Shaping a minibinder against a RelE/ParE family toxin

The starting design is a helical minibinder of 67 residues, set against a bacterial toxin of the RelE/ParE family from a type II toxin-antitoxin system. All structures and binding outcomes here are predicted, and none is measured.

Target sequence: MNGKRITIVETSVFTRRVEKLLNAEEREALVDYLAANPEAGDVMEDLGGIRKVRFAAKGKGKSGGARVIYFYHSDATPLYALTIYAKNEKADLSGDDRKAMRAVVEAIKASWKSRR

Starting design: HISEEEKLLIKGLLILFGMVLKNSKDESEEELFELFKNLLSEFSTISDEGKKIGKKEARKMIEEAFQ

Co-folded model of the target and the binder:
Amino acid sequence: MNGKRITIVETSVFTRRVEKLLNAEEREALVDYLAANPEAGDVMEDLGGIRKVRFAAKGKGKSGGARVIYFYHSDATPLYALTIYAKNEKADLSGDDRKAMRAVVEAIKASWKSRR
Amino acid sequence: HISEEEKLLIKGLLILFGMVLKNSKDESEEELFELFKNLLSEFSTISDEGKKIGKKEARKMIEEAFQ
């Protein structure tokens, strides 16, 4: 079996959005993909480790490309599936906005550390 | 009142929420508000005060985050 296990934690934003963007088969494939490839996403610049990966279920293509925003620090912590959106949109972030996004990353780290 | 550290965290969560808004064509404002409230409730570091924000205040904060 796997030498390491990666726990995936979904925010309610991710859960609600993925149900609207992907069918059940595609959702399962996405979760499997992230668990097997936690570092596949590109690290978003200056966001403290938040990654973005494009996902389209093979053989379906119907969902179009979706972007999954997630945080993964190491195999000692969960992968946090933060949100998902359709490929045709971009977020513009100011320097101050990047500081706020890094605060989210720190809150995620603190929350999971205190739970252990 | 909400601390500056908590305001920064809420702003970061709003940015994540706003990414959803910018990409959403099929989401009603009510659905997006409920998602935002649920997101806030998932963080133990957000105070009861932060979790009580109403739809009007949430909309204002979202707009300010994406000016």
């Amino acid at each position: 079996m796997n030498g390491k296990r990666i726990t995936i934690v979904e925010t309610s934003v991710f859960t609600r959005r993925v149900e609207k963007l992907l069918n059940a088969e595609e959702r399962e494939a996405l979760v499997d993909y992230l668990a097997a490839n936690p570092e596949a996403g590109d690290v978003m610049e200056d966001l403290g480790g938040i990654r973005k990966v494009r996902f389209a279920a093979k053989g379906k293509g119907k969902s179009g490309g979706a972007r999954v925003i997630y945080f993964y620090h190491s195999d000692a912590t969960p992968l946090y599936a933060l949100t998902i959106y359709a490929k045709n949109e971009k977020a513009d972030l100011s320097g101050d906005d990047r500081k706020a996004m890094r605060a989210v990353v720190e809150a995620i780290k603190a929350s999971w550390k205190s739970r252990r | 009142h909400i601390s500056e550290e908590e305001k920064l965290l809420i702003k970061g969560l709003l940015i994540l929420f706003g990414m959803v808004l910018k990409n959403s064509k099929d989401e009603s404002e009510e659905e997006l508000f409920e998602l935002f409230k649920n997101l806030l409730s998932e963080f133990s570091t957000i105070s009861d005060e932060g979790k009580k924000i109403g739809k009007k205040e949430a909309r204002k904060m979202i707009e300010e985050a994406f000016q």

The binder's first helix lays Leu8, Leu9, Leu13, Ile15 and Leu16 along a target helix bearing Ala100, Met101, Val104 and Ala107, while binder Lys11 pairs with target Asp97. Further along, binder Val20 and Asn23 reach a target strand at Thr83 and Tyr85. The following loop faces target Arg17 and Lys20, and the second helix covers target Thr11, Ser12, Val13 and Arg16. This design is the first lead, and each candidate is made from the current lead and compared with it. Substitutions are always in the binder.

Q: What is the predicted binding outcome of Asn23Leu with Leu39Ala?

A: A reduction. In the lead, Asn23 rests on target Tyr85 and Glu89 and hydrogen-bonds to the Glu89 backbone, while Leu39 in the second helix covers target Thr11 and Val13. The candidate cannot be placed reliably, so its contacts are unknown. Leucine lacks a hydrogen-bonding side chain and alanine offers less greasy surface, and either could be responsible.

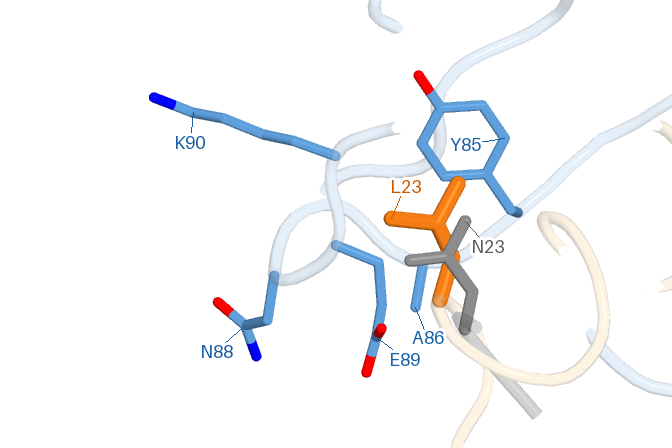
Asn23Leu overlaid on the earlier pose near target Tyr85 and Glu89, with the old side chain gray, the new one orange and target residues blue. Each close-up shows one of several predicted models, with close polar atoms joined by dashes; only those that persist from model to model count as bonds in the text.

Q: Give a verdict on Leu16Asp with Leu32Gln: tighter, looser or the same?

A: Looser, by prediction. Leu16 sits against target Leu82 and Met101, whereas Leu32 in the second helix has no lasting contact. No dependable bound arrangement emerges. A charge on that hydrophobic patch is the likelier cause, though the pair does not isolate it.

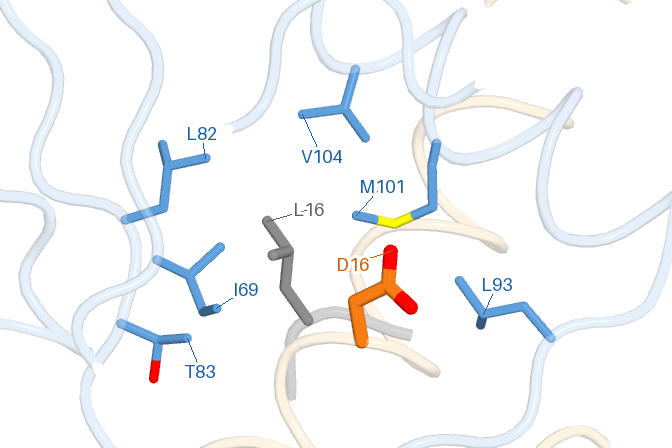
Leu16Asp overlaid on the earlier pose near target Leu82, Met101 and Val104.

Q: If the Gly12Leu variant were made, would it lose grip on the target?

A: Yes, its predicted grip loosens. Gly12, in the first helix, grazes target Ala100, Met101 and Val104, and with leucine the binder's position becomes uncertain. The helices probably approach too closely here to admit a large side chain.

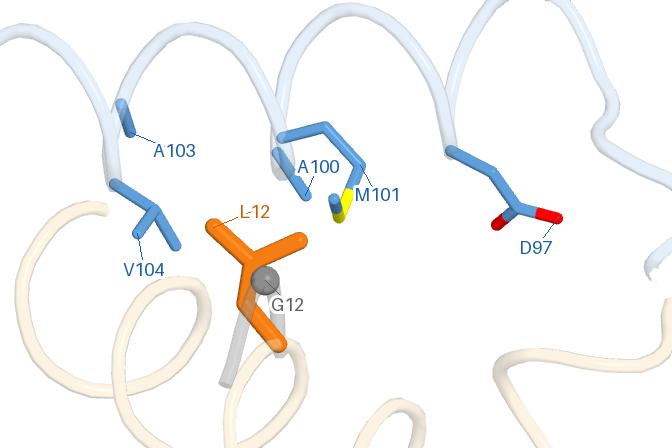
Gly12Leu overlaid on the earlier pose near target Ala100, Met101 and Val104.

Q: What would you expect if Met19Lys and Leu35Met were applied to the binder?

A: Expect weaker binding. Met19 in the first helix brushes target Ile69, Tyr85 and Ala91, and Leu35 in the second leans on target Arg16. With no trustworthy complex to inspect, a charge near hydrophobic groups and the loss of leucine's branched shape both remain possible causes.

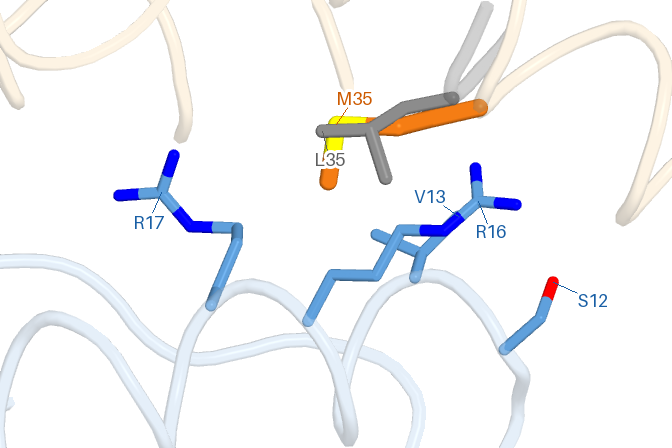
Leu35Met beside target Ser12, Val13, Arg16 and Arg17.

Q: What is the modelled outcome of Glu27Leu with Ala65His?

A: A reduction in predicted binding. Glu27 in the loop forms salt bridges with target Arg17 and Lys20, while Ala65 in the third helix only skims target Asp97. The new contacts are unresolved, but leucine cannot form those bridges, which may explain the decline.

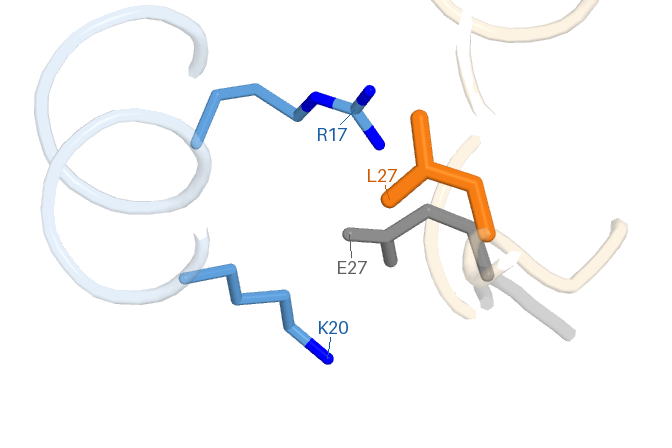
Glu27Leu overlaid on the earlier pose near target Arg17 and Lys20.

Q: Is binding tighter, looser or the same with Leu39Ile and Ala65Asp?

A: Looser, as computed, and the candidate has no reliable placement. Isoleucine branches nearer the backbone and may fit target Thr11 and Val13 less well than leucine, while aspartate may be repelled by target Asp97. The starting design remains the current lead.

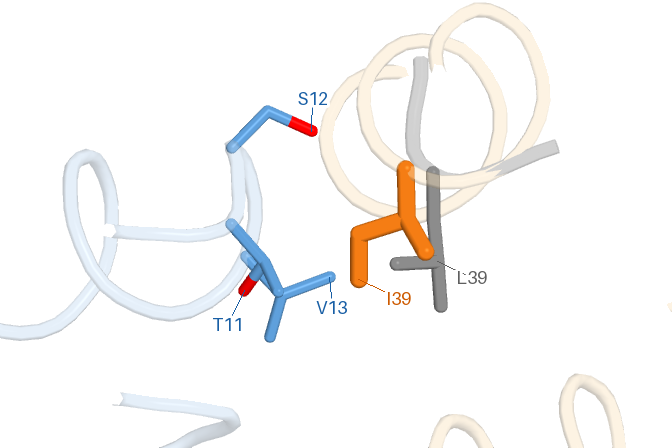
Leu39Ile overlaid on the earlier pose near target Thr11, Ser12 and Val13.

Q: Would the Asn23Asp variant lose grip on the target?

A: No, its predicted grip tightens. The new aspartate keeps the contact with target Tyr85, adds Ala86, and trades the hydrogen bond to the Glu89 backbone for bonds to the backbone of Ala86 and Lys87. It also forms a salt bridge with target Arg17. A short carboxylate seems well suited to backbone amides beside a positive charge. Elsewhere, binder Leu35 gains target Ser12, and binder Phe43 exchanges target Ile108 for Val104. This candidate becomes the current lead.

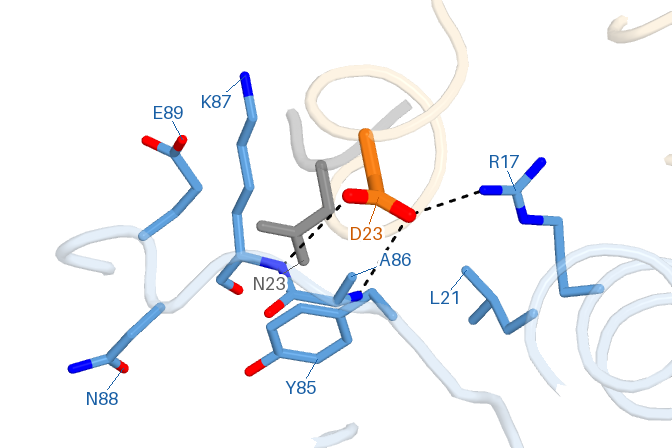
Asn23Asp among target Arg17, Tyr85, Ala86 and Lys87.

Q: What would you expect from Thr45Ile?

A: Expect roughly unchanged binding. Thr45, in a loop, scarcely reaches target Ala107, and isoleucine finds no steady partner, so the position appears peripheral. Among other shifts, binder Phe43 regains target Ile108 and binder Lys11 loses its bridge to target Asp97. The substitution is not kept.

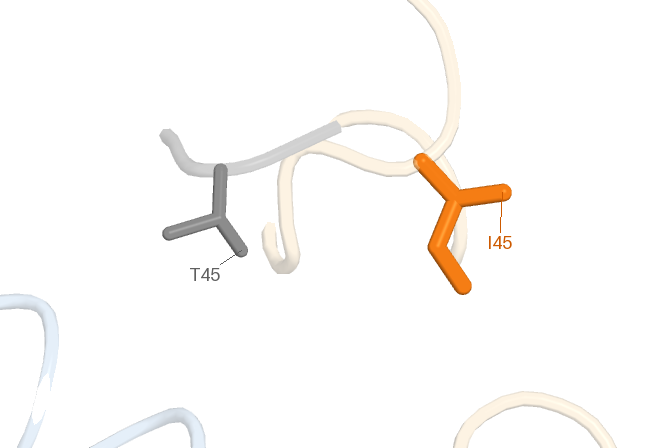
Thr45Ile with the old binder overlaid on the new pose and no target residue close enough to draw.

Q: What is the predicted outcome of Leu8Ile with Met19Glu?

A: A large reduction. In the current lead, Leu8 lies against target Lys99, Ala100 and Ala103, and Met19 against target Tyr85. The candidate settles into no convincing position. Position 19 may tolerate neither charge, but both the lysine and the glutamate come with a second substitution.

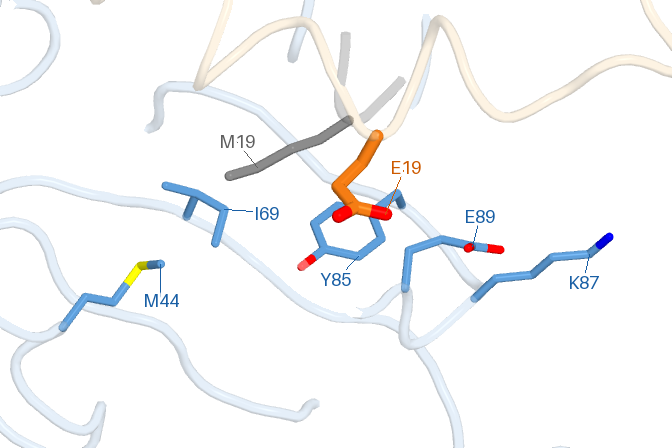
Met19Glu overlaid on the earlier pose near target Ile69, Tyr85 and Glu89.

Q: Give a verdict on Lys11Arg with Gly12Asn: tighter, looser or the same?

A: Far looser, by prediction. Lys11 bridges to target Asp97 and touches Ala100, next to the close approach at Gly12. The candidate's contacts cannot be read with confidence. Arginine preserves the charge, so crowding at position 12 is the stronger suspect, as with Gly12Leu.

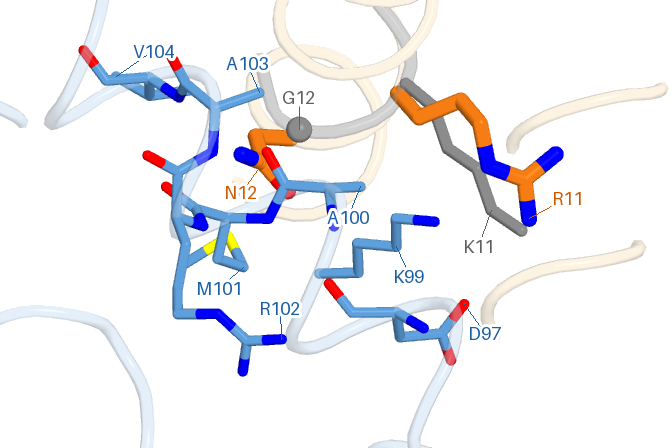
Gly12Asn and Lys11Arg overlaid on the earlier pose near target Asp97, Ala100, Met101 and Val104.

Q: If the Leu35Arg variant were made, would it lose grip?

A: Yes, its modelled grip loosens greatly. Leu35 nestles against target Ser12, Val13 and Arg16, and with arginine no clear binding mode remains. A long, positive side chain probably spoils that fit and is repelled by target Arg16 and Arg17.

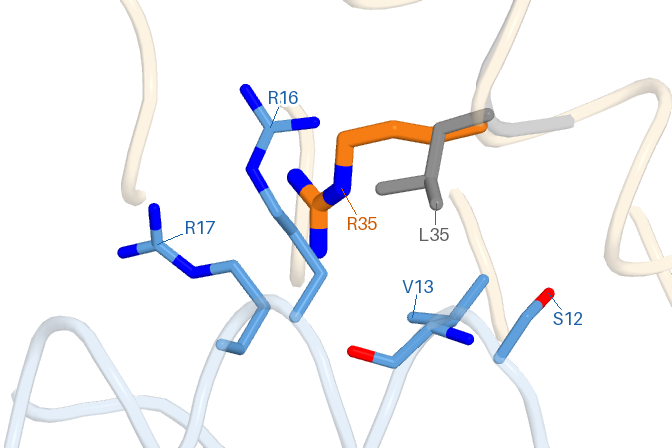
Leu35Arg overlaid on the earlier pose near target Ser12, Val13, Arg16 and Arg17.

Q: What would you expect if Asp23Tyr were applied?

A: Expect much weaker binding. The complex is too uncertain to show new contacts. Tyrosine lacks the charge that pairs with target Arg17, and it is probably too bulky to reproduce aspartate's bonds to the target backbone at Ala86 and Lys87.

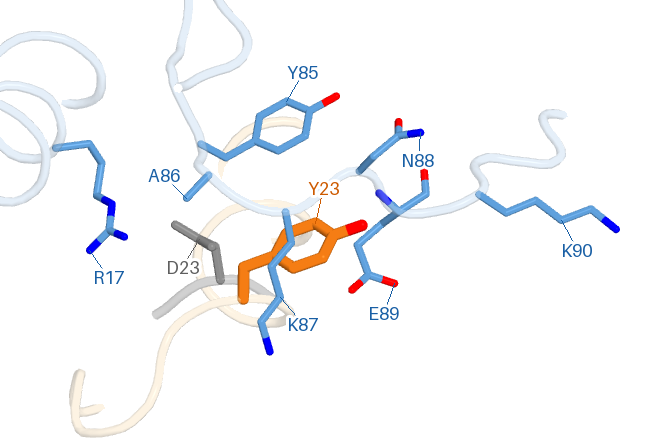
Asp23Tyr overlaid on the earlier pose near target Arg17, Tyr85, Ala86 and Lys87.

Q: What is the computed binding outcome of Ser24Ala?

A: A large improvement. Ser24, just past the first helix, hydrogen-bonds to target Arg17, whereas alanine simply rests against it. Binder Glu27 gains contact with target Arg16, and binder Leu8 loses target Ala103. The contacts alone do not explain so large a gain, though a methyl group may suit the arginine's hydrocarbon stem or steady the end of the helix. Ala24 joins Asp23 in the current lead.

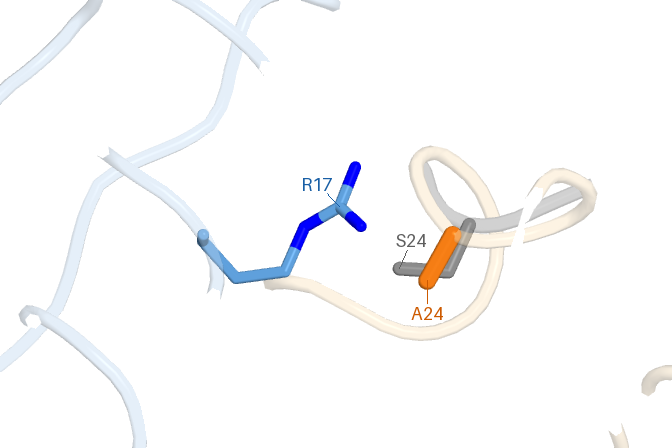
Ser24Ala beside target Arg17.

Q: Is binding tighter, looser or the same with Lys11Arg alone?

A: About the same, as predicted. Arginine keeps lysine's contact with target Ala100 but drops the bridge to Asp97. Binder Lys22 gains a bridge to target Glu89, while target Arg17 loses its bridge to binder Asp23 and its contact with Ala24. The neutral result points further to Gly12Asn as the trouble in the earlier pair. The lead keeps lysine.

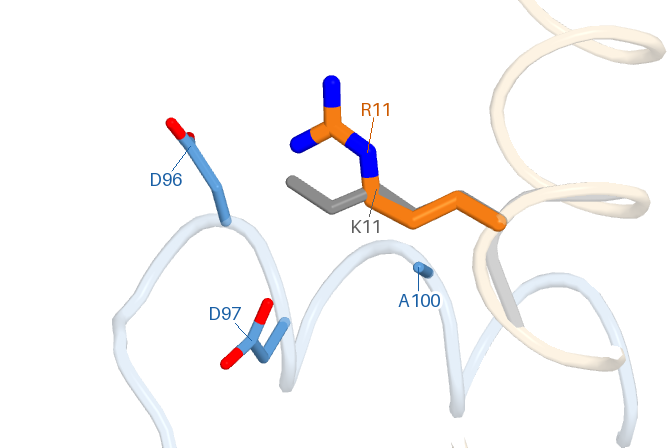
Lys11Arg beside target Asp96, Asp97 and Ala100.

Q: Would a variant with Lys11His and Asn38Tyr lose grip?

A: Yes, its predicted grip loosens sharply, and no credible placement is found. Histidine is shorter than lysine and mostly uncharged, a poorer partner for target Asp97. Tyrosine adds bulk in the second helix, where Asn38 just brushes target Ser12. Since other candidates lose the Asp97 bridge harmlessly, that loss alone is an unlikely explanation.

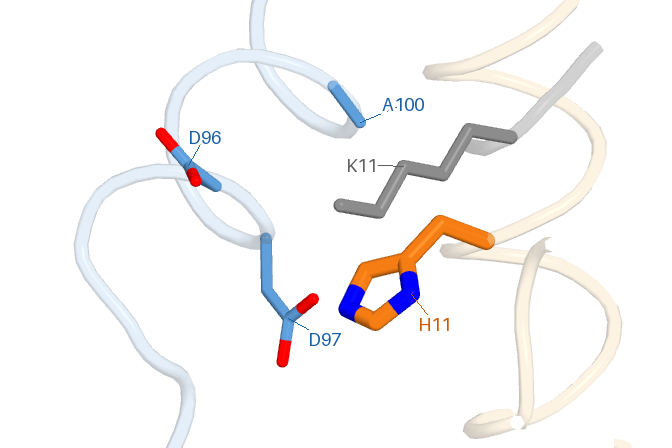
Lys11His overlaid on the earlier pose near target Asp96, Asp97 and Ala100.

Q: What would you expect from Val20Ala with Asn38Ser?

A: Expect stronger binding. Val20 presses on target Val13 and Arg17, while alanine only grazes them and the strand from Thr83 to Tyr85. Ser38 touches target Ser12 as lightly as asparagine does. The backbone of binder Leu16 gains a hydrogen bond to target Thr83, suggesting that less bulk lets the helix settle closer, though neither substitution can be credited alone. Both enter the current lead.

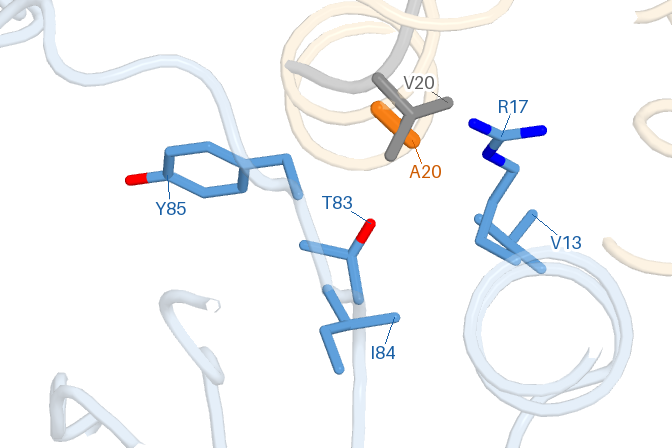
Val20Ala among target Val13, Arg17, Thr83, Ile84 and Tyr85.

Q: What is the predicted binding outcome of Leu13Phe?

A: A large reduction. Both side chains lie on target Val104. Binder Leu8 and Leu9 gain target Ala103 and binder Ala20 gains target Arg17, but binder Phe43 loses Val104. The larger ring may displace Phe43, although these shifts do not clearly account for the size of the drop. The lead keeps leucine.

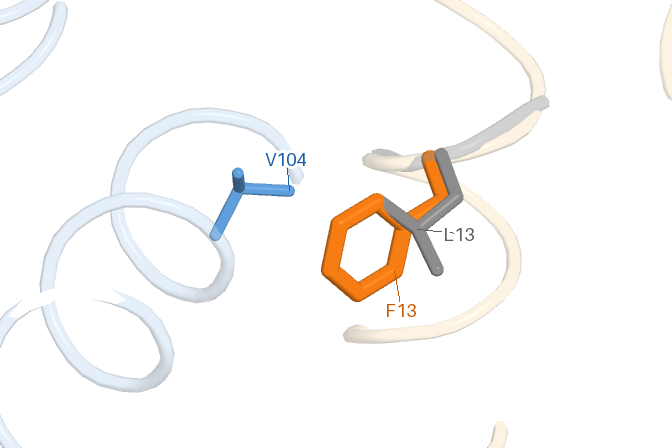
Leu13Phe beside target Val104.

The best design overall carries Val20Ala, Asn23Asp, Ser24Ala and Asn38Ser. Its interface is modelled with confidence, and it is predicted to bind far better than the starting design.

Final design: HISEEEKLLIKGLLILFGMALKDAKDESEEELFELFKSLLSEFSTISDEGKKIGKKEARKMIEEAFQ

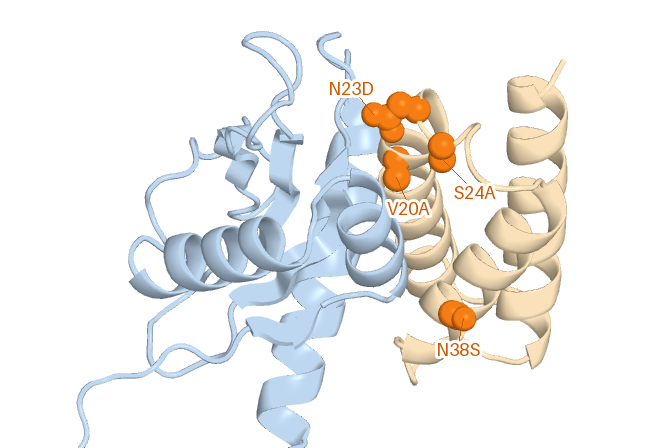
The final complex, with the target pale blue, the binder pale orange and side chains that differ from the start as orange spheres.

The predictions favor a binder that lays a hydrophobic helix face across the target's helix and strand. Binder Leu8, Leu9, Leu13, Ile15, Leu16 and Met19 supply that face, with Phe43 helping to cover target Val104 and Ala107. Glycine is preferred at position 12 and leucine over phenylalanine at 13, while 11 accepts lysine or arginine. On the second helix, Leu35 and Leu39 cover target Val13, and Glu42 hydrogen-bonds to target Ser12.

Near target Arg16 and Arg17, the predictions favor small and acidic side chains. These include aspartate at 23 to bond with the target backbone, alanine at 24, and Asp26, Glu27 and Glu31, which form the salt bridges to those arginines in the final model. Alanine at 20 and serine at 38 are favored as a pair. The predictions argue against bulk at 12, 13 and 23 and against arginine at 35. Less certainly, because the evidence comes from paired substitutions, they also discourage charge at 16 or 19 and replacing Glu27 or Leu39.